# Fitting a nanobody to the side of a four-helix bundle

Helices offer a binder little exposed backbone to pair with, so recognition depends largely on side chains. This site, on a four-helix bundle protein from the PVC group of bacteria, mixes greasy and aromatic residues with small polar ones and flexible arginines. The chemical problem is to cover the nonpolar surface without stranding polar groups away from water.

Target sequence: MYRYTLEAIKFIDELPKEKTSETIGNQLLRSATSIGANMVEANAASSRRDYTNFFNYALKSANETKFWLGLLRDSGKADKNRANKLLKETTEIANILASSILTLKGKR

Starting nanobody (VHH): EVKLVESGGGLVQPGGSLRLSCAASGSVSSIIIMGWYRQTPGKQRDLVADIFGKDNANYGDSVKGRFTISRDNTKNTVYLQMNSLKPEDTAVYYCYGIYLFSPPYWGQGTQVTVSS

Computed backbone of the complex, before any changes:
Amino acid sequence: MYRYTLEAIKFIDELPKEKTSETIGNQLLRSATSIGANMVEANAASSRRDYTNFFNYALKSANETKFWLGLLRDSGKADKNRANKLLKETTEIANILASSILTLKGKR
Amino acid sequence: EVKLVESGGGLVQPGGSLRLSCAASGSVSSIIIMGWYRQTPGKQRDLVADIFGKDNANYGDSVKGRFTISRDNTKNTVYLQMNSLKPEDTAVYYCYGIYLFSPPYWGQGTQVTVSS
């Protein structure tokens, strides 16, 4: 997780210095770092309900990150191969979170 | 890597008791939730019970009041005490664990059969 976030930061730092790229990059930074932040909160949770809720928040942030990465790729603002690599990693994180949430909800 | 190994299954008469154990090995201090699912042939898996941390237990409706889950973090082991067993409790019981940033861990299962 930490290494993924550092790679996302590097990707954002290398975006074109254009107003739209910077604005989308700021949203990507917020959502990508929120994934890890919610997992830290999950690790410190005081109840099963709170633990599950932080997994849900992390999943929402992961799906938002996929949207911003896709937007940067498809608008031509970022290198397609680098965006696709991060999209793949973000999708893997989202799938792990979704699987854990289903198990916690008794739907396995 | 985490491995989960179940034990304690078997054949028991209705009204009897069994105690299942699930021993975890590897990076077990990171697993905050451990518990049990069960599956009867041709049906989906059902949540039986799990435990958050040391003492925060959660139970499926069909086992509440009959089953008790407990956890011994010193031995990295979770236990399921099954009392007042019924034929509908017959299933393969799977241990599971939730770890941050990995899919849920699953044991191989242990058979519990409740029959006269």
């Amino acid at each position: 997780m930490y290494r993924y976030t550092l790679e996302a930061i590097k990707f954002i730092d290398e975006l074109p210095k254009e107003k739209t790229s910077e604005t989308i990059g700021n949203q990507l930074l917020r959502s990508a770092t929120s994934i890890g932040a919610n997992m830290v909160e999950a690790n410190a949770a005081s109840s099963r309900r709170d633990y599950t809720n932080f997994f849900n928040y992390a999943l929402k942030s992961a799906n938002e990150t996929k949207f911003w990465l896709g937007l940067l790729r498809d608008s031509g603002k970022a290198d397609k191969n680098r965006a696709n690599k991060l999209l793949k990693e973000t999708t893997e994180i989202a799938n792990i979170l979704a699987s854990s949430i289903l198990t916690l909800k008794g739907k396995r | 890597e985490v491995k989960l190994v179940e034990s304690g299954g078997g054949l028991v008469q209705p009204g009897g008791s069994l105690r299942l154990s699930c021993a975890a090995s590897g990076s077990v201090s990171s697993i905050i939730i451990m518990g049990w699912y069960r599956q009867t042939p041709g049906k989906q898996r059902d949540l039986v019970a799990d435990i958050f941390g040391k003492d925060n237990a959660n139970y499926g409706d069909s086992v509440k009041g009959r089953f008790t889950i407990s956890r011994d973090n010193t031995k990295n082991t979770v236990y399921l005490q099954m009392n007042s067993l019924k034929p509908e409790d017959t299933a393969v019981y799977y241990c599971y664990g939730i770890y941050l940033f990995s899919p849920p861990y699953w044991g191989q299962g242990t058979q519990v059969t409740v029959s006269s």

Residues are numbered sequentially along each chain, not by an antibody scheme. All structures and binding effects here come from prediction, not from laboratory measurement. Each design is built on, and compared with, the best one so far, called the reference.

## 1. F52W + S102R

With F52W + S102R, computed binding goes down. The binder's F52, in CDR2, lies against the target's A45, S46, S47, R48 and Y51. Tryptophan hydrogen-bonds to the A45 backbone but loses the packing on A45 and S46, while CDR3 position 102 only grazes the target as either residue. The larger ring may fit less well, though the two changes cannot be separated here.

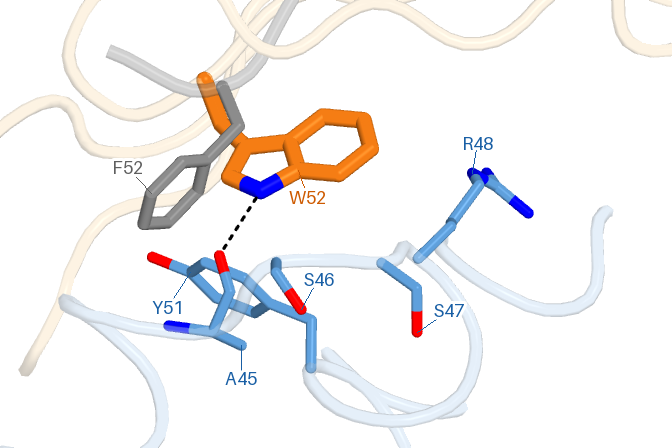
F52W beside target residues A45 to R48 and Y51, with the old binder laid onto the new pose; in close-ups the old side chain is gray, the new one orange and the target's residues blue. Only one of the repeated predictions is pictured each time, with dashes for its possible hydrogen bonds; the discussion ignores those that don't recur across predictions.

## 2. F52L + F101Q

F52L + F101Q ranks far worse. The changes remove aromatic rings from separate patches: F52 covers the target's A45 to R48 and Y51, while F101, in CDR3, rests on the target's M1 and M39. The model finds no reliable pose, so the new contacts are unknown.

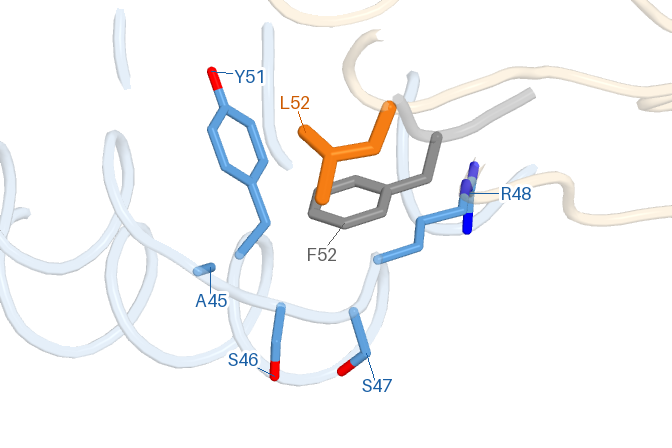
F52L with target residues A45 to R48 and Y51.

## 3. D50Y + F52H

The predicted effect of D50Y + F52H is strongly negative. In the reference, the binder's D50 forms a salt bridge with the target's R48. Tyrosine removes that charge, and histidine puts a smaller, more polar ring nearby in CDR2. Either could be costly, and no trustworthy pose emerges to show which.

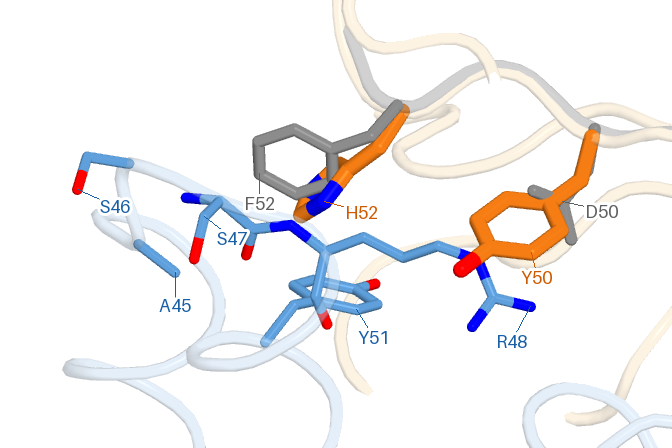
D50Y and F52H near target A45 to R48 and Y51, with the variant laid onto the earlier design's pose.

## 4. N56S + F101Y

N56S + F101Y ranks higher and becomes the reference. In CDR2, N56 only brushes the target's S46 to R48, and serine makes no lasting contact. Y101 keeps an aromatic ring on the target's M39, a good partner because methionine molds itself to flat surfaces. The binder's framework Y37 also gains a hydrogen bond to the backbone of target R108. Which change helps is unclear, and both carry forward.

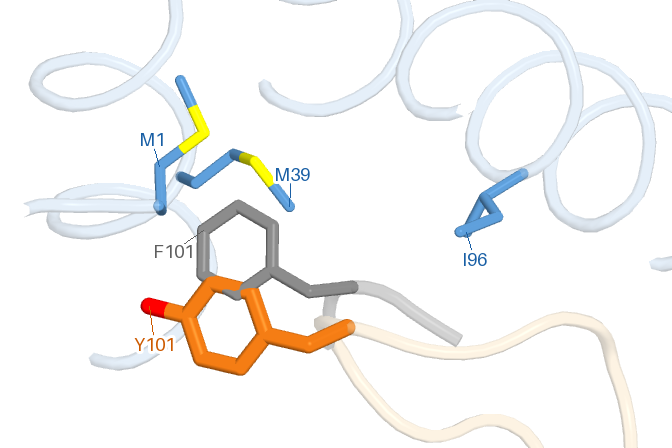
F101Y with target residues M1, M39 and I96.

## 5. I32N + I98V

Computed binding goes up with I32N + I98V, and both changes join the reference. In CDR1, I32 simply packs against the target's Y51, whereas asparagine keeps that contact and adds a hydrogen bond. In CDR3, the shorter V98 still touches the target's Y51, F55 and L104 but lets go of its S100 and T103. The hydrogen bond is a plausible source of the gain, although neither change is tested alone.

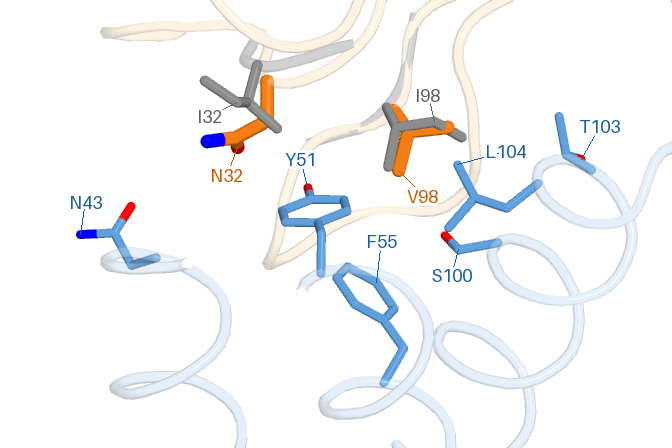
I32N and I98V among target residues N43, Y51, F55, S100, T103 and L104.

## 6. L100Y + Y101D

L100Y + Y101D is predicted to diminish binding. The binder's L100, in CDR3, nestles among the target's M39, A42, N43, Y51 and F55. Tyrosine keeps much of this, and its backbone hydrogen-bonds to Y51, but it loses A42. Next door, aspartate hardly reaches the target's M1 and M39, both covered by Y101 in the current reference. A short, charged side chain is probably a poor match for methionines.

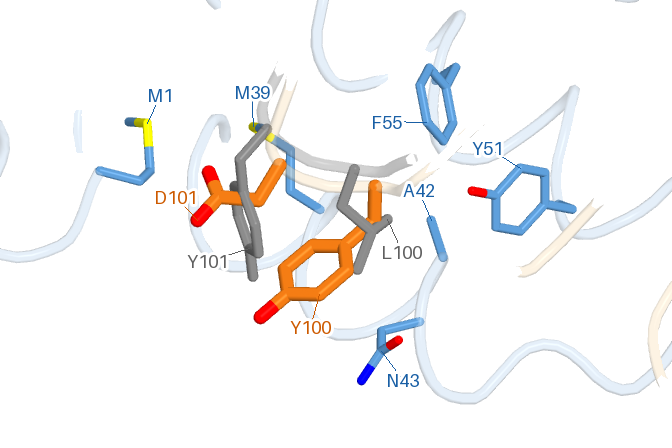
L100Y and Y101D with target residues M1, M39, A42, N43, Y51 and F55.

## 7. I33R + P104N

I33R + P104N ranks much lower. Before the changes, I33 in CDR1 touches the target's Y51 and L104, and P104 in CDR3 sits on the target's S99, S100 and T103. Two compact nonpolar residues become polar, and the arginine may bring positive charge near the target's R48. With no dependable pose, these explanations remain guesses.

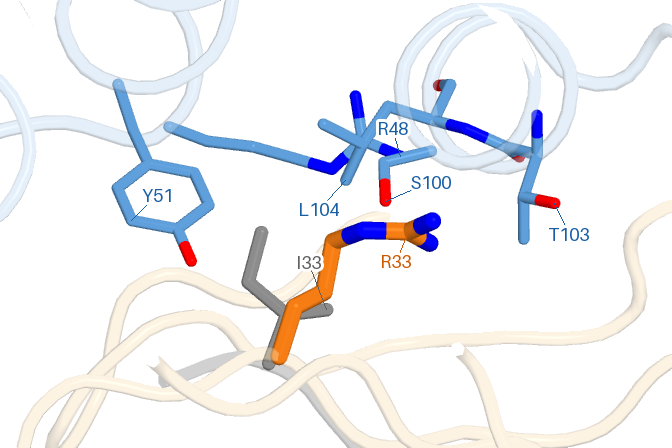
I33R near target R48, Y51, S100, T103 and L104, with the variant laid onto the earlier design's pose.

## 8. L100K

On its own, L100K makes computed binding go down. Lysine still lies along the target's M39, N43 and F55, but loses leucine's contacts with A42 and Y51. Tyrosine also lost A42, which suggests that leucine's branched shape suits this spot. Lysine also brings a charge with no evident partner.

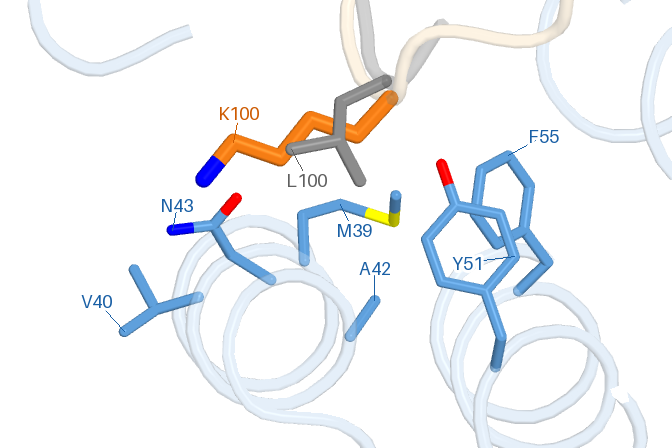
L100K among target residues M39, V40, A42, N43, Y51 and F55.

## 9. F52L

F52L alone ranks far lower. Leucine keeps the target's S46, S47 and Y51 but loses A45 and R48. Farther away, the binder's framework Y37 and L47 lose contacts with the target's tail, G106 to R108. In this reference, the phenyl ring may help set the angle of the whole nanobody.

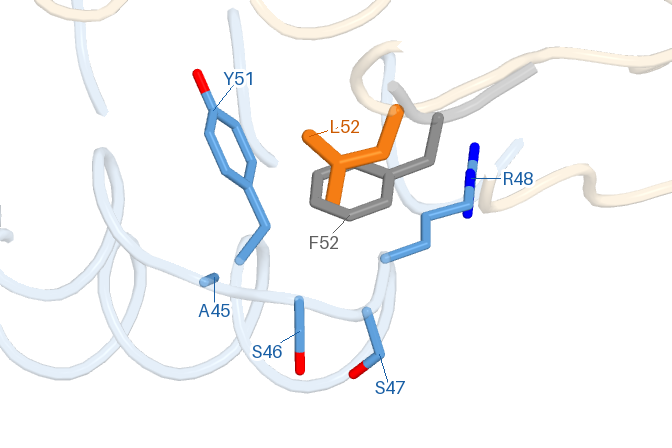
F52L against target residues A45 to R48 and Y51.

## 10. F52H + N58D

For F52H + N58D, computed binding goes down sharply. Histidine hydrogen-bonds to the backbone of target R48 but gives up A45, S46 and Y51. The binder's N58, also in CDR2, packs on R48, yet aspartate scarcely touches it despite the opposite charge. Contacts with the target's tail are lost too. As with tryptophan, a new hydrogen bond at position 52 comes with less packing.

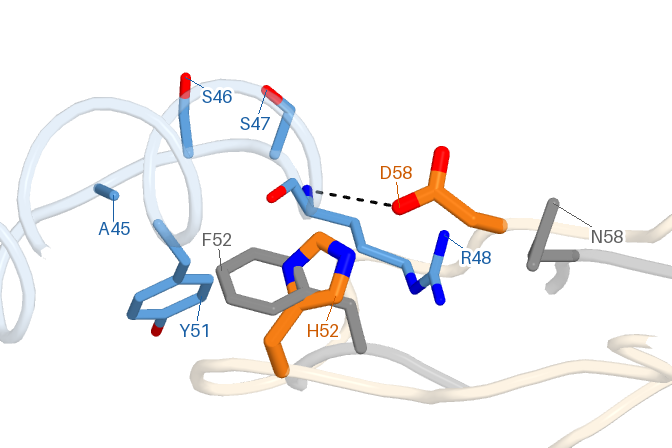
F52H and N58D beside target residues A45 to R48 and Y51.

## 11. V98M + P103V

The predicted effect of V98M + P103V is negative. Methionine reaches the target's S100 and T103 and keeps its L104, but leaves the rings of Y51 and F55. Farther along CDR3, valine keeps proline's contact with target I96 and adds target S99. Losing the aromatic contacts or the proline's rigidity could outweigh these additions.

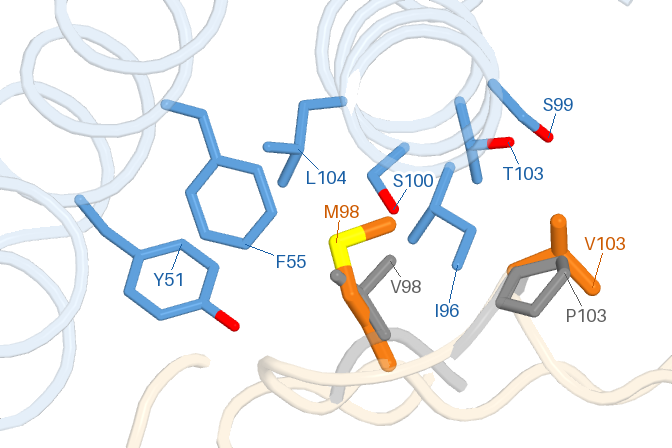
V98M and P103V with target residues Y51, F55, I96, S99, S100, T103 and L104.

## 12. Y99P

Y99P is predicted to boost binding, and it enters the reference. This CDR3 position only skims the target's Y51 and F55, before and after. Its neighbor V98, however, trades packing on Y51 for a backbone hydrogen bond to it, and gains contact with target S100. Proline restricts the backbone, so it may work by holding the loop in a useful shape.

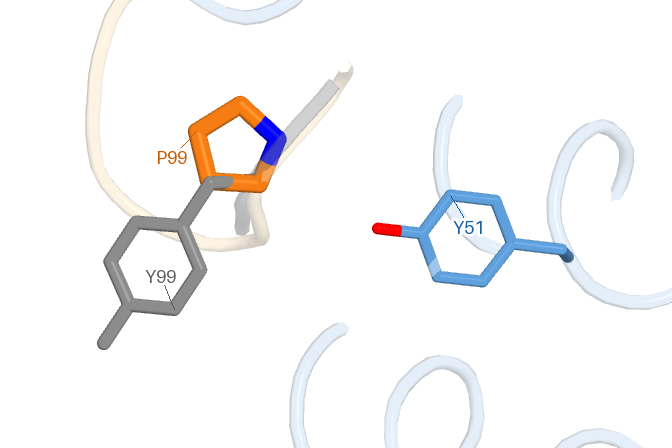
Y99P near target residue Y51.

## 13. K54T + N58S

K54T + N58S ranks worse. CDR2 position 54 makes no sustained target contact as lysine or threonine. At binder position 58, shortening asparagine to serine removes the packing on target R48. That is the most direct loss, though the binder's V98 also slips off target F55.

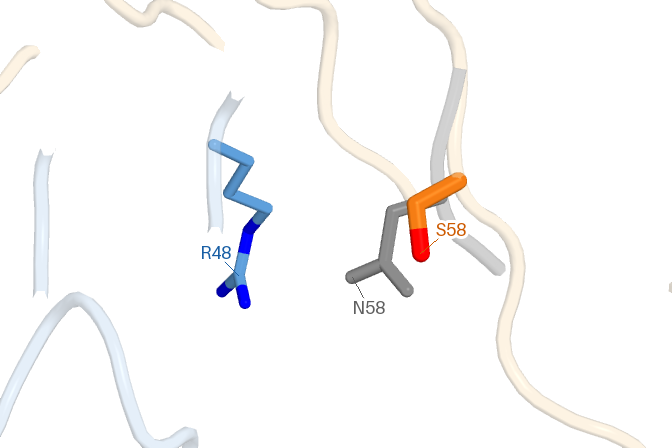
N58S with target residue R48.

## 14. G53N + N58S

Computed binding also goes down with G53N + N58S. The binder's S58 again makes little contact with target R48, and position 53 stays clear of the target. The repeat points toward N58S, but replacing a glycine could also strain CDR2.

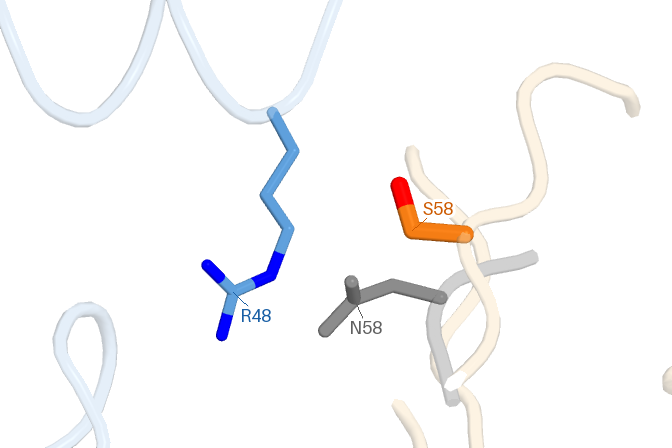
N58S beside target residue R48.

## 15. F52L + S102R

F52L + S102R ranks about level with the reference, which stays in place. Leucine again loses target R48 but this time keeps A45, and the binder's S56 gains a hydrogen bond to the backbone of target S46. R102 remains at the margin of the interface. The contacts do not clearly explain the contrast with design 9. Both S102R and the inherited Y99P differ from that design, so the cost of losing F52 appears to depend on context.

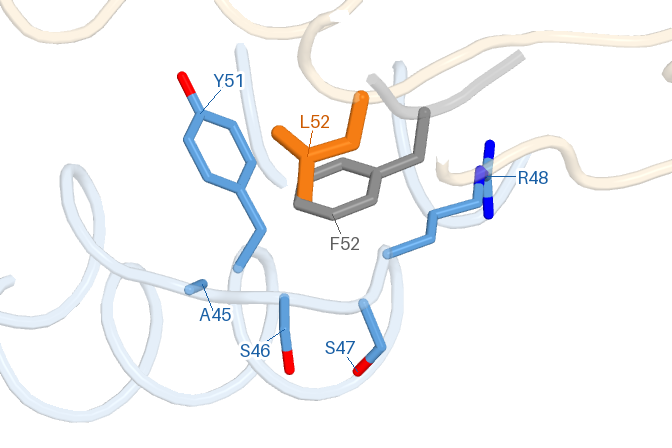
F52L with target residues A45 to R48 and Y51.

## 16. I33M + N58S

I33M + N58S is predicted to diminish binding greatly. Methionine keeps isoleucine's contacts with the target's Y51 and L104 and extends to R48, while S58 largely withdraws from that arginine. The binder's Y37 and L47 also lose contacts with the target's tail, hinting at a shifted pose.

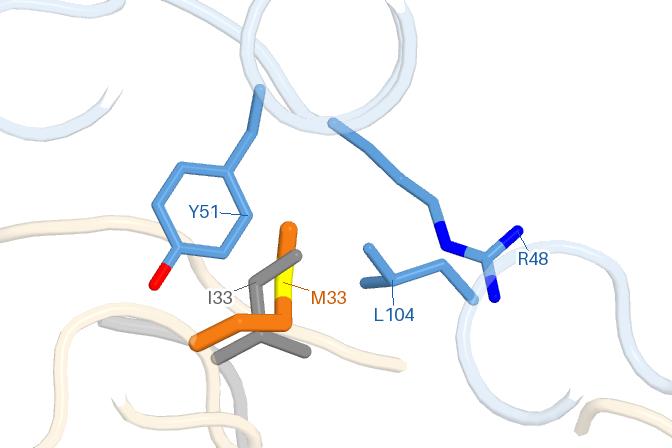
I33M with target residues R48, Y51 and L104.

## 17. I33M

By itself, I33M ranks lower. Methionine again adds target R48 to Y51 and L104, but the binder's neighboring N32 loses its hydrogen bond to Y51. The stiffer, branched isoleucine may position CDR1 better. The drop is smaller than in design 16, suggesting that N58S carries its own cost there.

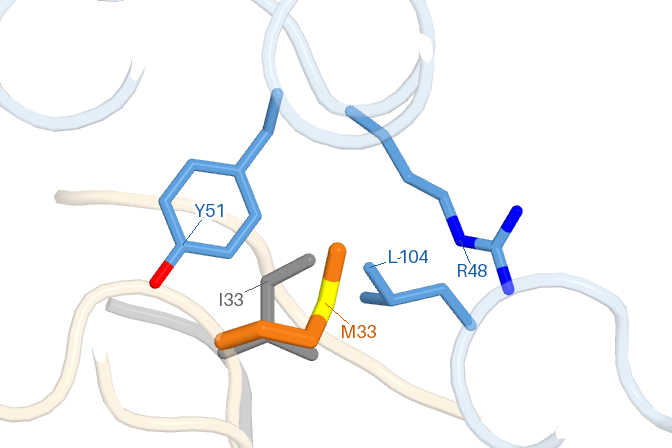
I33M beside target residues R48, Y51 and L104.

## 18. P103S + P104F

P103S + P104F ranks far worse. In the reference, these CDR3 prolines lie along a target helix, P103 on its I96 and P104 on its S99, S100 and T103. The changes probably loosen the loop and crowd a close contact, but the predicted pose is too uncertain to confirm this.

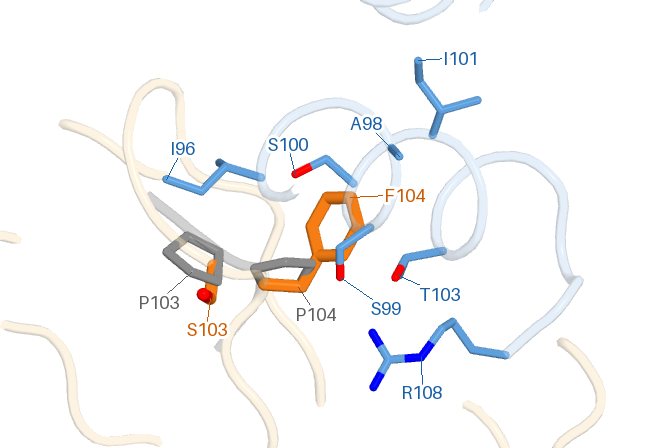
P103S and P104F along target I96, A98 to I101, T103 and R108, with the variant laid onto the earlier design's pose.

## The resulting nanobody

Design 12 is the best overall, carrying I32N + N56S + I98V + Y99P + F101Y. It ranks far higher than the start, and its interface is predicted with confidence.

Final sequence: EVKLVESGGGLVQPGGSLRLSCAASGSVSSINIMGWYRQTPGKQRDLVADIFGKDSANYGDSVKGRFTISRDNTKNTVYLQMNSLKPEDTAVYYCYGVPLYSPPYWGQGTQVTVSS

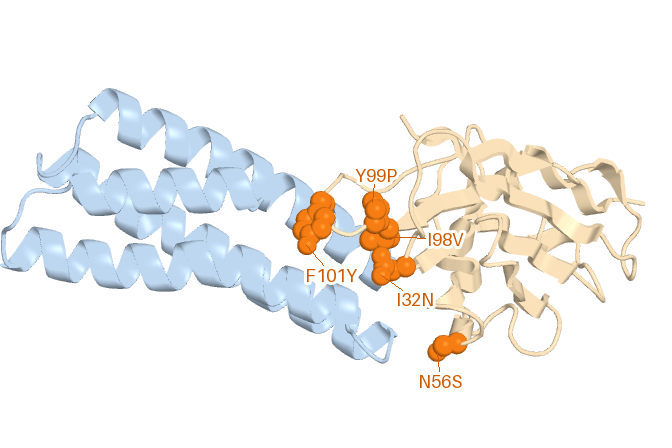
The whole final complex, with the target pale blue, the binder pale orange and the side chains that differ from the start as orange spheres.

## What this target wants

Around the target's Y51, F55 and L104, the predictions favor compact, branched nonpolar residues: the binder's I33, V98 and L100, with N32 offering Y51 a hydrogen bond. They favor an aromatic ring at binder position 101 over the target's methionines. Prolines suit CDR3, with P99 apparently shaping the loop and P103 and P104 resting on a helix.

Near the target's R48, the preferred set is the binder's D50 for the salt bridge, N58 for packing and F52 to cover the adjoining loop, although leucine at 52 is tolerated in one setting. The binder's Y37, R45, L47, Y96 and W106 hold the target's T103 and tail in the model, but were never varied.

The predictions argue against charge at binder position 100, methionine at 33 and, with less certainty because the changes came in pairs, charge at 33 or 101, serine at 58 and loss of the adjacent prolines. They also caution against chasing an extra hydrogen bond or contact at the expense of existing packing.